Student: The target is large ribosomal subunit protein uL10 from Lactobacillaceae.

Target sequence: MKKDVLEAKKQEVKKFADLLKNSKSAIVVNYRGLKVGQMTKLRKALYKASSSFHVVKNNILVRAANEVGYKGFEKFSKGPTAVAFATKDPIEPSKILLKMSKATKGVVEFKGGVIDGKMVPVKTIETYASLPSRKELLSTLANVLQDPIRKVALIVKAMAEKKSKAGNDAA

Starting binder: DHRLRRIVRQREADIRAAQRVLRRQKRRAIREIARAAADMGGQDPAWPARKMQEVIDAYDAADRRLTRMRRFLEGV

This is the structural model for those sequences.
Amino acid sequence: MKKDVLEAKKQEVKKFADLLKNSKSAIVVNYRGLKVGQMTKLRKALYKASSSFHVVKNNILVRAANEVGYKGFEKFSKGPTAVAFATKDPIEPSKILLKMSKATKGVVEFKGGVIDGKMVPVKTIETYASLPSRKELLSTLANVLQDPIRKVALIVKAMAEKKSKAGNDAA
Amino acid sequence: DHRLRRIVRQREADIRAAQRVLRRQKRRAIREIARAAADMGGQDPAWPARKMQEVIDAYDAADRRLTRMRRFLEGV
Repeated sequence: MKKDVLEAKKQEVKKFADLLKNSKSAIVVNYRGLKVGQMTKLRKALYKASSSFHVVKNNILVRAANEVGYKGFEKFSKGPTAVAFATKDPIEPSKILLKMSKATKGVVEFKGGVIDGKMVPVKTIETYASLPSRKELLSTLANVLQDPIRKVALIVKAMAEKKSKAGNDAA
Repeated sequence: DHRLRRIVRQREADIRAAQRVLRRQKRRAIREIARAAADMGGQDPAWPARKMQEVIDAYDAADRRLTRMRRFLEGV
């Protein structure tokens, strides 16, 4: 029984070591008091941003970080800890987490993280969260290009059909 | 941080490219409205001006939002 628990812990440490090694960034947060529905929304939003969200025991995370070579990771791993692992740049996942932090009045709290193999403090994560994301750029364009261009296209098509039925109106 | 500055510069370039697309599509939409108005033969003479203004307002609001993003990045 104790050997089975030890083996499960070893596998969990290996899982998080692989996540730390293979991800472009890892953003560590405190999630104390996050409701199940909020957790589900957060996981879905992060998934769409090519990120995963994992609740992890602090001793597992610290052991995984040490295995990968991150010294002093324990300072990020106090209290109920979760990690967002991103395969792309950290901007959108940082914004998603900051949005949840603001919506929950600080239930989600940044602790620090890793970006491109370097440990970074909370201030750096907050700076990334302040940058315009690629999603924000695309949303700004999509709102304009889809709405007014679609309306113009529909109107032009309707007028062409009307002109064909009414005969040729000379300009 | 070299990495942050590189990401910021890339994002600035993305915004400038998006603004070029936006401005080109704005001009295309206005030309299409003008062609549609000519095809209608003046049945609703206020319609083209109204539609052009709607397009201008929407595109300019999006362009202003992109400009604010770009200016924020210049200060990072």

All structures and binding effects here are computed predictions, not measurements.

If I15V, V21L and F72L are the only changes to the binder, does binding stay the same?

Tutor: No, it is predicted to increase, and this design becomes the parent for further changes. Binder Leu21 reaches target Leu145, which valine did not steadily touch, while Val15 keeps target Leu137 and Leu72 only grazes target Ser130. The added hydrophobic contact may explain the gain, though no change is tested alone.

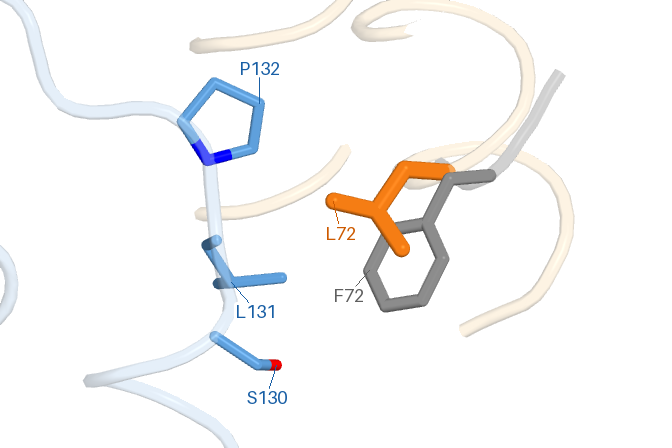
F72L beside target Ser130, Leu131 and Pro132, with the old side chain gray, the new one orange and target residues blue. Here and below, any dashes link polar atoms that lie close in one sampled model; the text goes by what most predictions agree on, which may be fewer bonds.

Student: Is the R11Y, A18L, A37M variant worse at binding than the parent?

Tutor: Yes, it is predicted to be worse, so the parent stays. In the binder's first helix, Tyr11 lies along target Pro132 to Arg134 but cannot keep arginine's salt bridge to target Asp89. Leu18 adds target Leu145, and Met37 finds target Met159. The binder shifts and loses contacts elsewhere, perhaps to accommodate the bulk.

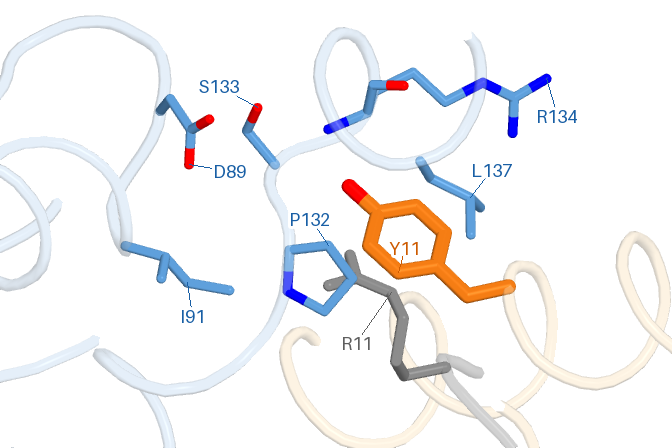
R11Y near target Asp89, Pro132, Arg134 and Leu137.

Student: Does P48N retain, exceed or fall short of the parent's binding?

Tutor: It exceeds it in the prediction and is carried forward. Asn48 only brushes target Met159, so direct contact explains little. Removing a proline from the second helix may let the backbone settle differently: the binder repositions, moving its Ile7 from target Tyr128 to target Ile91.

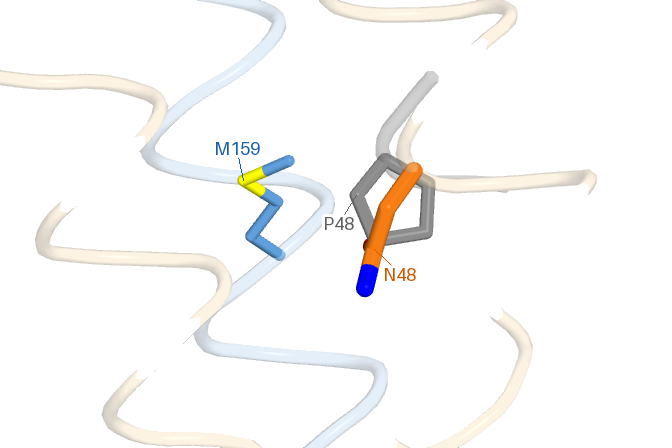
P48N near target Met159, with the old binder laid onto the new pose.

Student: True or false: with I33L and A37I, the binder no longer binds as well as the parent.

Tutor: False; predicted binding is about the same, and the parent stays. Binder Ile37 rests against target Met159, while Leu33 keeps that methionine but gives up target Ile155. The hydrophobic gains and losses may cancel.

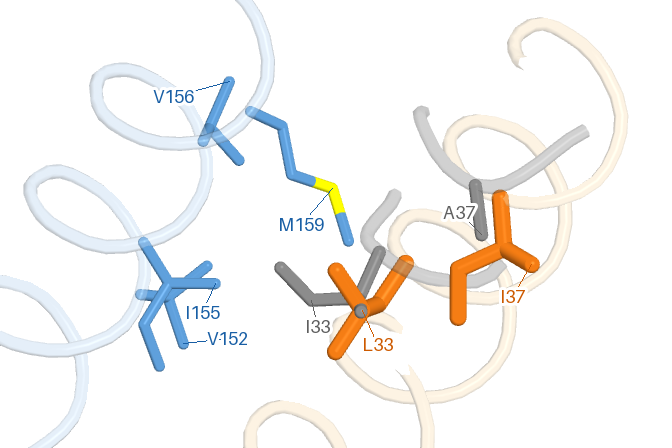
I33L and A37I near target Ile155 and Met159.

Student: Is the L4E, R11K, V15A variant a poorer binder than the parent?

Tutor: Yes, it is modelled as poorer and is dropped. Binder Leu4 lay against target Thr127, Tyr128 and Leu131, whereas Glu4 sits by target Asp116, where like charges probably repel. Lys11 preserves the hydrogen bond to the target's Pro132 backbone, but the small Ala15 loses target Leu137.

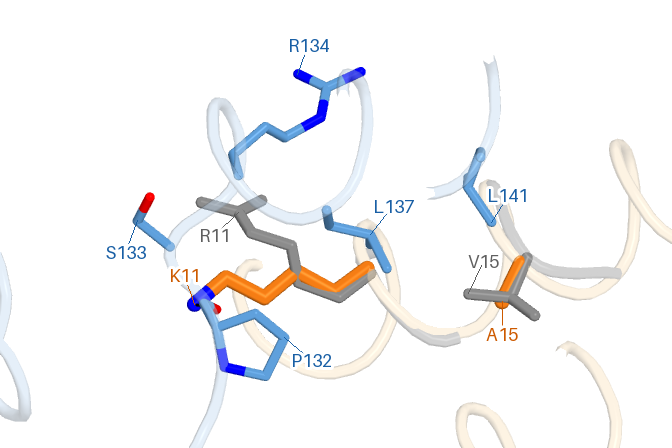
R11K and V15A near target Pro132, Leu137 and Leu141, with the old binder laid onto the new pose.

Student: Would you classify R11E, L21F, Q25G as affinity-enhancing, affinity-reducing or neutral?

Tutor: Neutral, by prediction, so the parent stands. Binder Glu11 loses the hydrogen bond to target Pro132 but still lies against it, Phe21 keeps target Leu145, and Gly25 lets go of target Ile149. New contacts from the second helix may compensate.

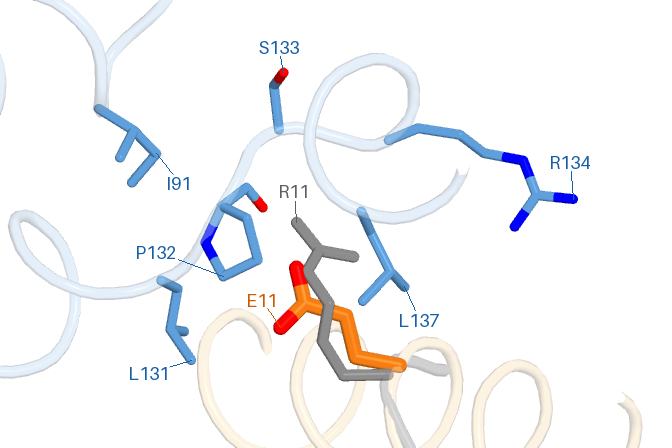
R11E near target Pro132, Arg134 and Leu137.

Student: If Q10T and Q43N are the only differences from the parent, does binding stay the same?

Tutor: Yes, it is expected to stay about level, and neither is kept. Binder Thr10 loses glutamine's contact with target Arg134, apparently at little cost. In the binder's loop, Asn43 skims target Ala166 just as glutamine did.

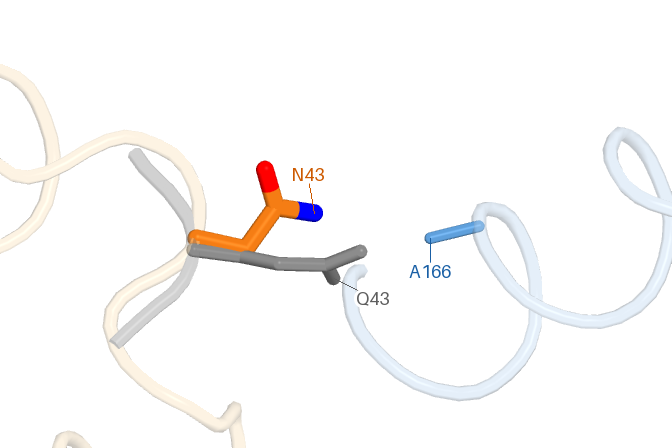
Q43N beside target Ala166.

Student: Is the E32V, A36L, L72F variant worse at binding than the parent?

Tutor: No, it is predicted to be better and becomes the parent. Binder Leu36 covers target Val156 and Met159, a hydrophobic patch that alanine scarcely reached. Val32 draws back from target Val156, and the restored Phe72 only grazes target Ser130. Filling that patch is a plausible reason, but the three changes share the credit.

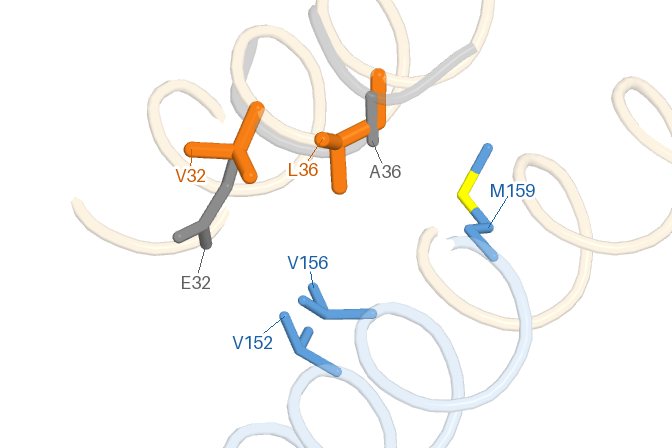
A36L and E32V near target Val152, Val156 and Met159.

Student: Does A18F, A29F, K51Y retain, exceed or fall short of the parent's binding?

Tutor: Its computed binding falls short, so it is set aside. The three rings keep their predecessors' partners, target Leu141, Val152 and Ile155 respectively, and Phe18 adds target Leu137. However, binder Leu22 loses target Leu145 and binder Ala62 loses target Pro148, suggesting that the rings disturb a close fit.

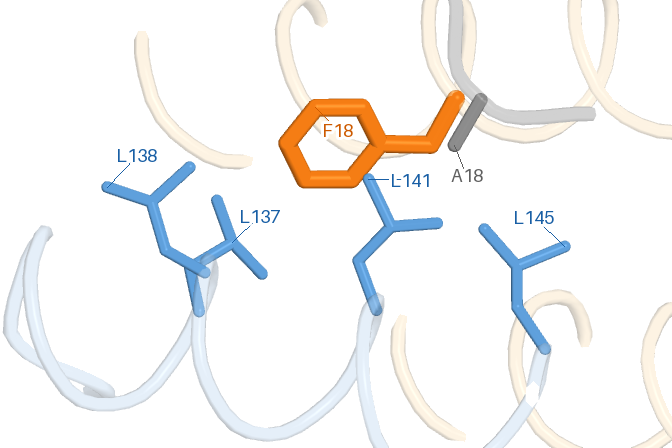
A18F among target Leu137, Leu138, Leu141 and Leu145.

Student: True or false: with L4Y, A18V and R65Y, the binder no longer binds as well as the parent.

Tutor: True, it is predicted to bind less well, and the parent stays. Binder Tyr4 gains target Ile91 but loses target Thr127 and a backbone hydrogen bond to target Tyr128, while binder Ile7 comes off that same Ile91. Val18 adds target Leu145 and Tyr65 adds target Thr140, seemingly without making up for this rearrangement.

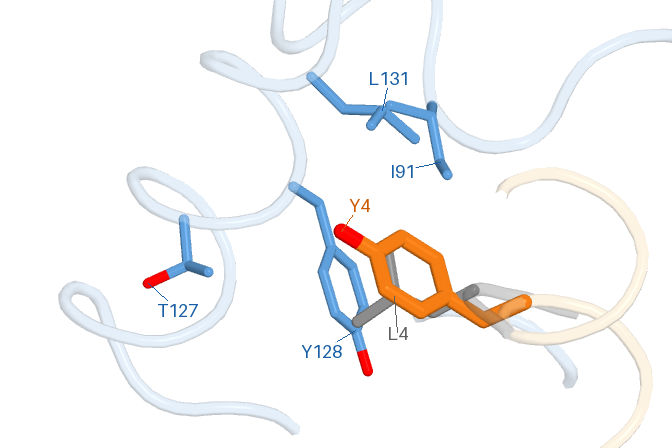
L4Y near target Ile91, Thr127, Tyr128 and Leu131.

Student: Is the E12L, Q43Y variant a poorer binder than the parent?

Tutor: No, it is modelled as a better one and takes over as parent. Where binder Gln43 had no steady partner, Tyr43 lies on target Lys162 and Ala166 and hydrogen-bonds to target Asp169. Binder Glu54 also gains a salt bridge to target Lys151. Leu12 has no steady target contact but could act through the helix, so the new contacts need not be the cause.

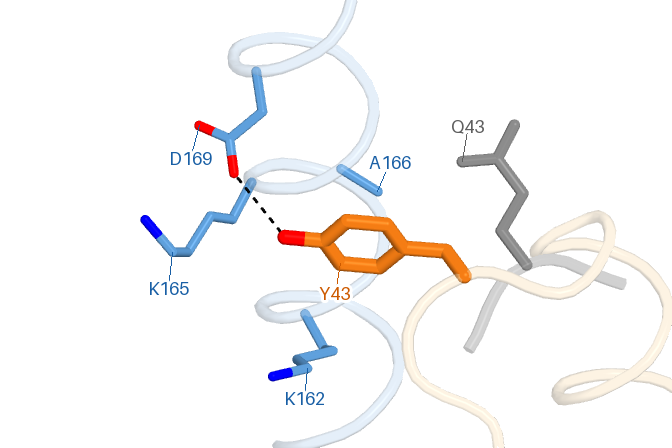
Q43Y near target Lys162, Ala166 and Asp169.

Student: Would you classify L4V, A18I, V76Q as affinity-enhancing, affinity-reducing or neutral?

Tutor: Affinity-reducing, by prediction, so it is dropped. Binder Val4 still touches target Thr127 and Tyr128 but lacks the backbone hydrogen bond, Ile18 adds target Leu145, and Gln76 keeps target Leu131. The contacts single out no cause, although enlarging Ala18 again accompanies a decline.

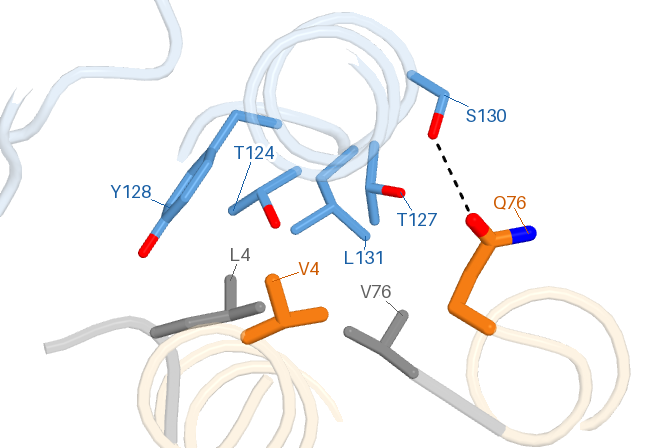
L4V and V76Q near target Thr127, Tyr128 and Leu131.

Student: If D39E, E54Q and R65E are the only differences from the parent, does binding stay the same?

Tutor: Yes, computed binding is about equal, and the parent remains. The longer binder Glu39 forms a salt bridge with target Lys163, while uncharged Gln54 gives up the one with target Lys151. Glu65 loosens its contact with target Val144. These effects may offset each other, or each may be small.

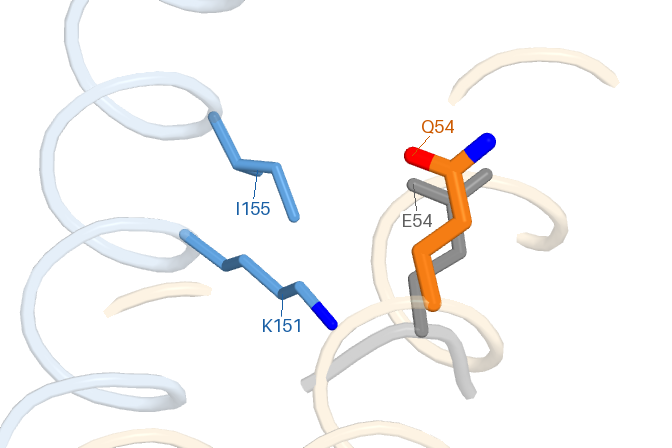
E54Q near target Lys151 and Ile155.

Student: Is the L4F, Y59L variant worse at binding than the parent?

Tutor: Yes, it is predicted to be worse and is not kept. Binder Phe4 adds target Ile91 and Leu131 but loses the backbone hydrogen bond to target Tyr128. In the second helix, Leu59 keeps target Val152 but misses target Pro148, which tyrosine also covered. Either change could be responsible.

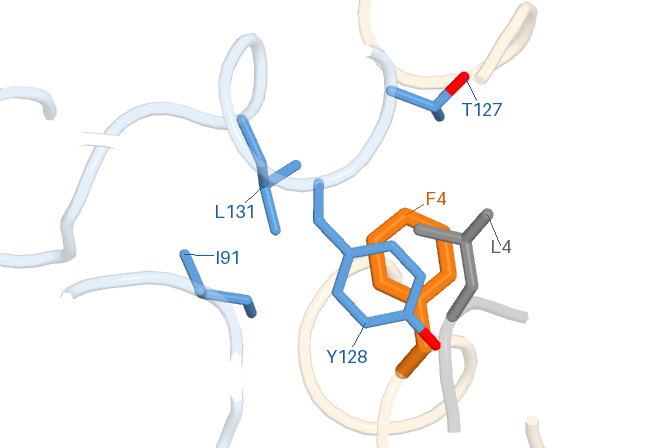
L4F near target Ile91, Thr127, Tyr128 and Leu131.

Student: Does L4I, E54R retain, exceed or fall short of the parent's binding?

Tutor: It retains it in the prediction, leaving the parent in place. Binder Ile4 holds target Thr127 and Tyr128 without the backbone hydrogen bond, and Arg54 loses the salt bridge to target Lys151. Neither bond therefore looks essential, and size and shape may matter more at position 4.

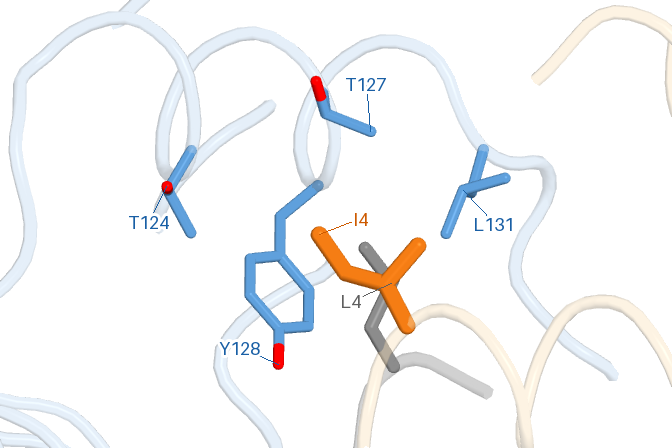
L4I near target Thr127, Tyr128 and Leu131.

Student: True or false: with L4F, F72N and V76I, the binder no longer binds as well as the parent.

Tutor: True, it is expected to bind less well, so the parent stays. Binder Phe4 adds target Leu131, but neighbouring Arg3 loses target Tyr128, as in the other designs with a ring at position 4. Asn72 leaves target Ser130, while Ile76 keeps target Leu131. Crowding by the ring may contribute.

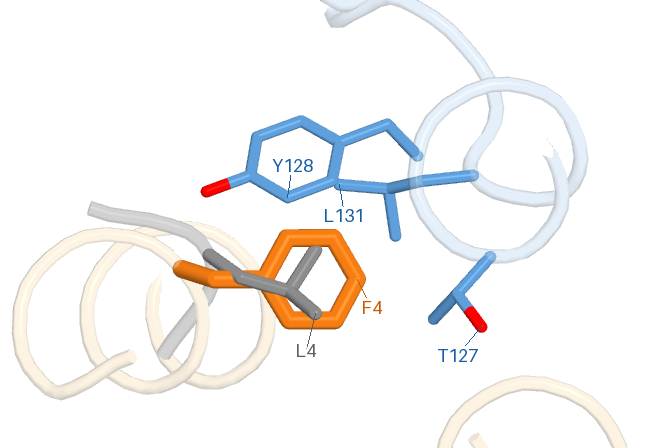
L4F beside target Thr127, Tyr128 and Leu131.

Student: Is the R11K, Y43V, E54D variant a poorer binder than the parent?

Tutor: No, it is modelled as equivalent, and the parent stands. Binder Lys11 keeps the hydrogen bond to target Pro132. Val43 loses target Lys162 and Asp169, and Asp54 loses target Lys151. The contacts do not explain why this costs so little, which cautions against crediting Tyr43 alone for the earlier gain.

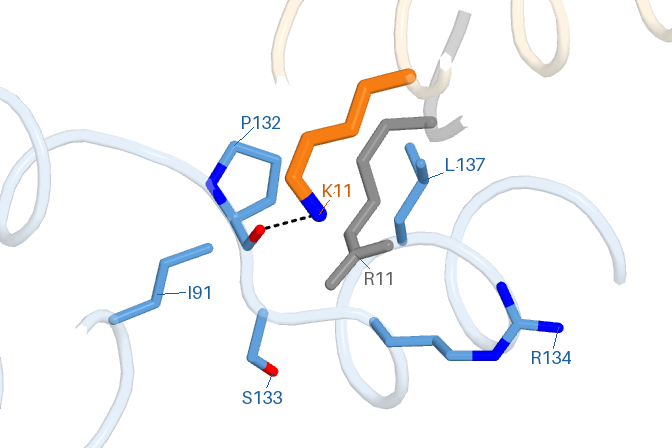
R11K near target Pro132, Arg134 and Leu137.

Student: Would you classify Q10E, L36P, W47Y as affinity-enhancing, affinity-reducing or neutral?

Tutor: Strongly affinity-reducing, by prediction, and it is discarded. Binder Pro36 loses target Val156 and Met159, and proline probably distorts the first helix too. Tyr47 gives up tryptophan's hold on target Ala158, Met159 and Lys162. Position 10 has no steady contact either way, so the combined losses around that methionine are the likelier cause.

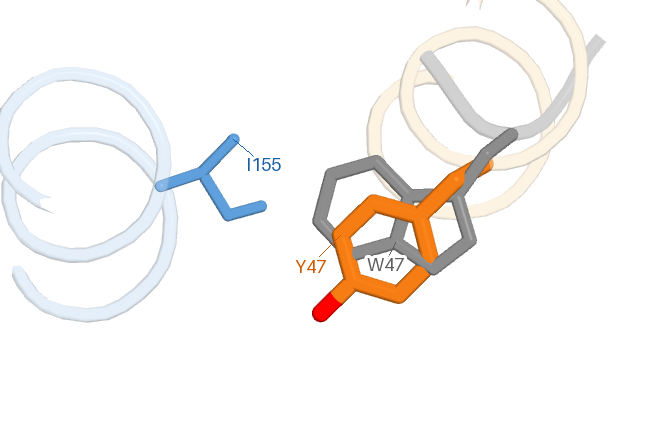
W47Y near target Ile155, with the old binder laid onto the new pose.

Student: Which design is best overall?

Tutor: The parent established by E12L and Q43Y, which is predicted to bind far better than the start, with a confidently modelled interface. It also carries I15V, V21L, E32V, A36L and P48N, with position 72 back to phenylalanine.

Final binder: DHRLRRIVRQRLADVRAAQRLLRRQKRRAIRVIARLAADMGGYDPAWNARKMQEVIDAYDAADRRLTRMRRFLEGV

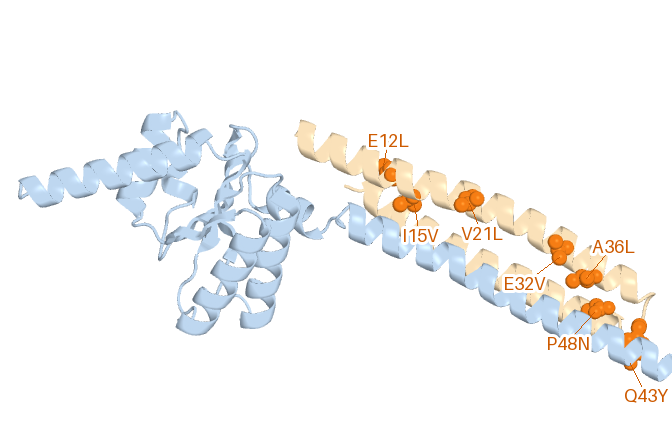
The final complex, with the target pale blue, the binder pale orange and side chains that differ from the start as orange spheres.

Student: What does this target want from a binder?

Tutor: The predictions favor two helices presenting hydrophobic side chains along the target from Leu137 to Met159. Binder Val15, Ala18 and Leu22 meet target Leu137, Leu141 and Leu145, and the ring of binder Tyr59 spans target Pro148 and Val152. Binder Ile33, Leu36, Met40 and Trp47 surround target Met159 with large nonpolar groups. Against target Thr127 and Tyr128, binder position 4 does best with leucine or isoleucine.

Charge looks more negotiable: binder positions 11 and 54 each tolerate a reversal, and the polar contacts of Tyr43 appear dispensable too. The predictions disfavor enlarging binder Ala18, putting glutamate, valine or a ring at position 4, and above all combining proline at 36 with the loss of Trp47. Since these changes come in groups, each preference is an inference, but together they favor a close fit over added bulk.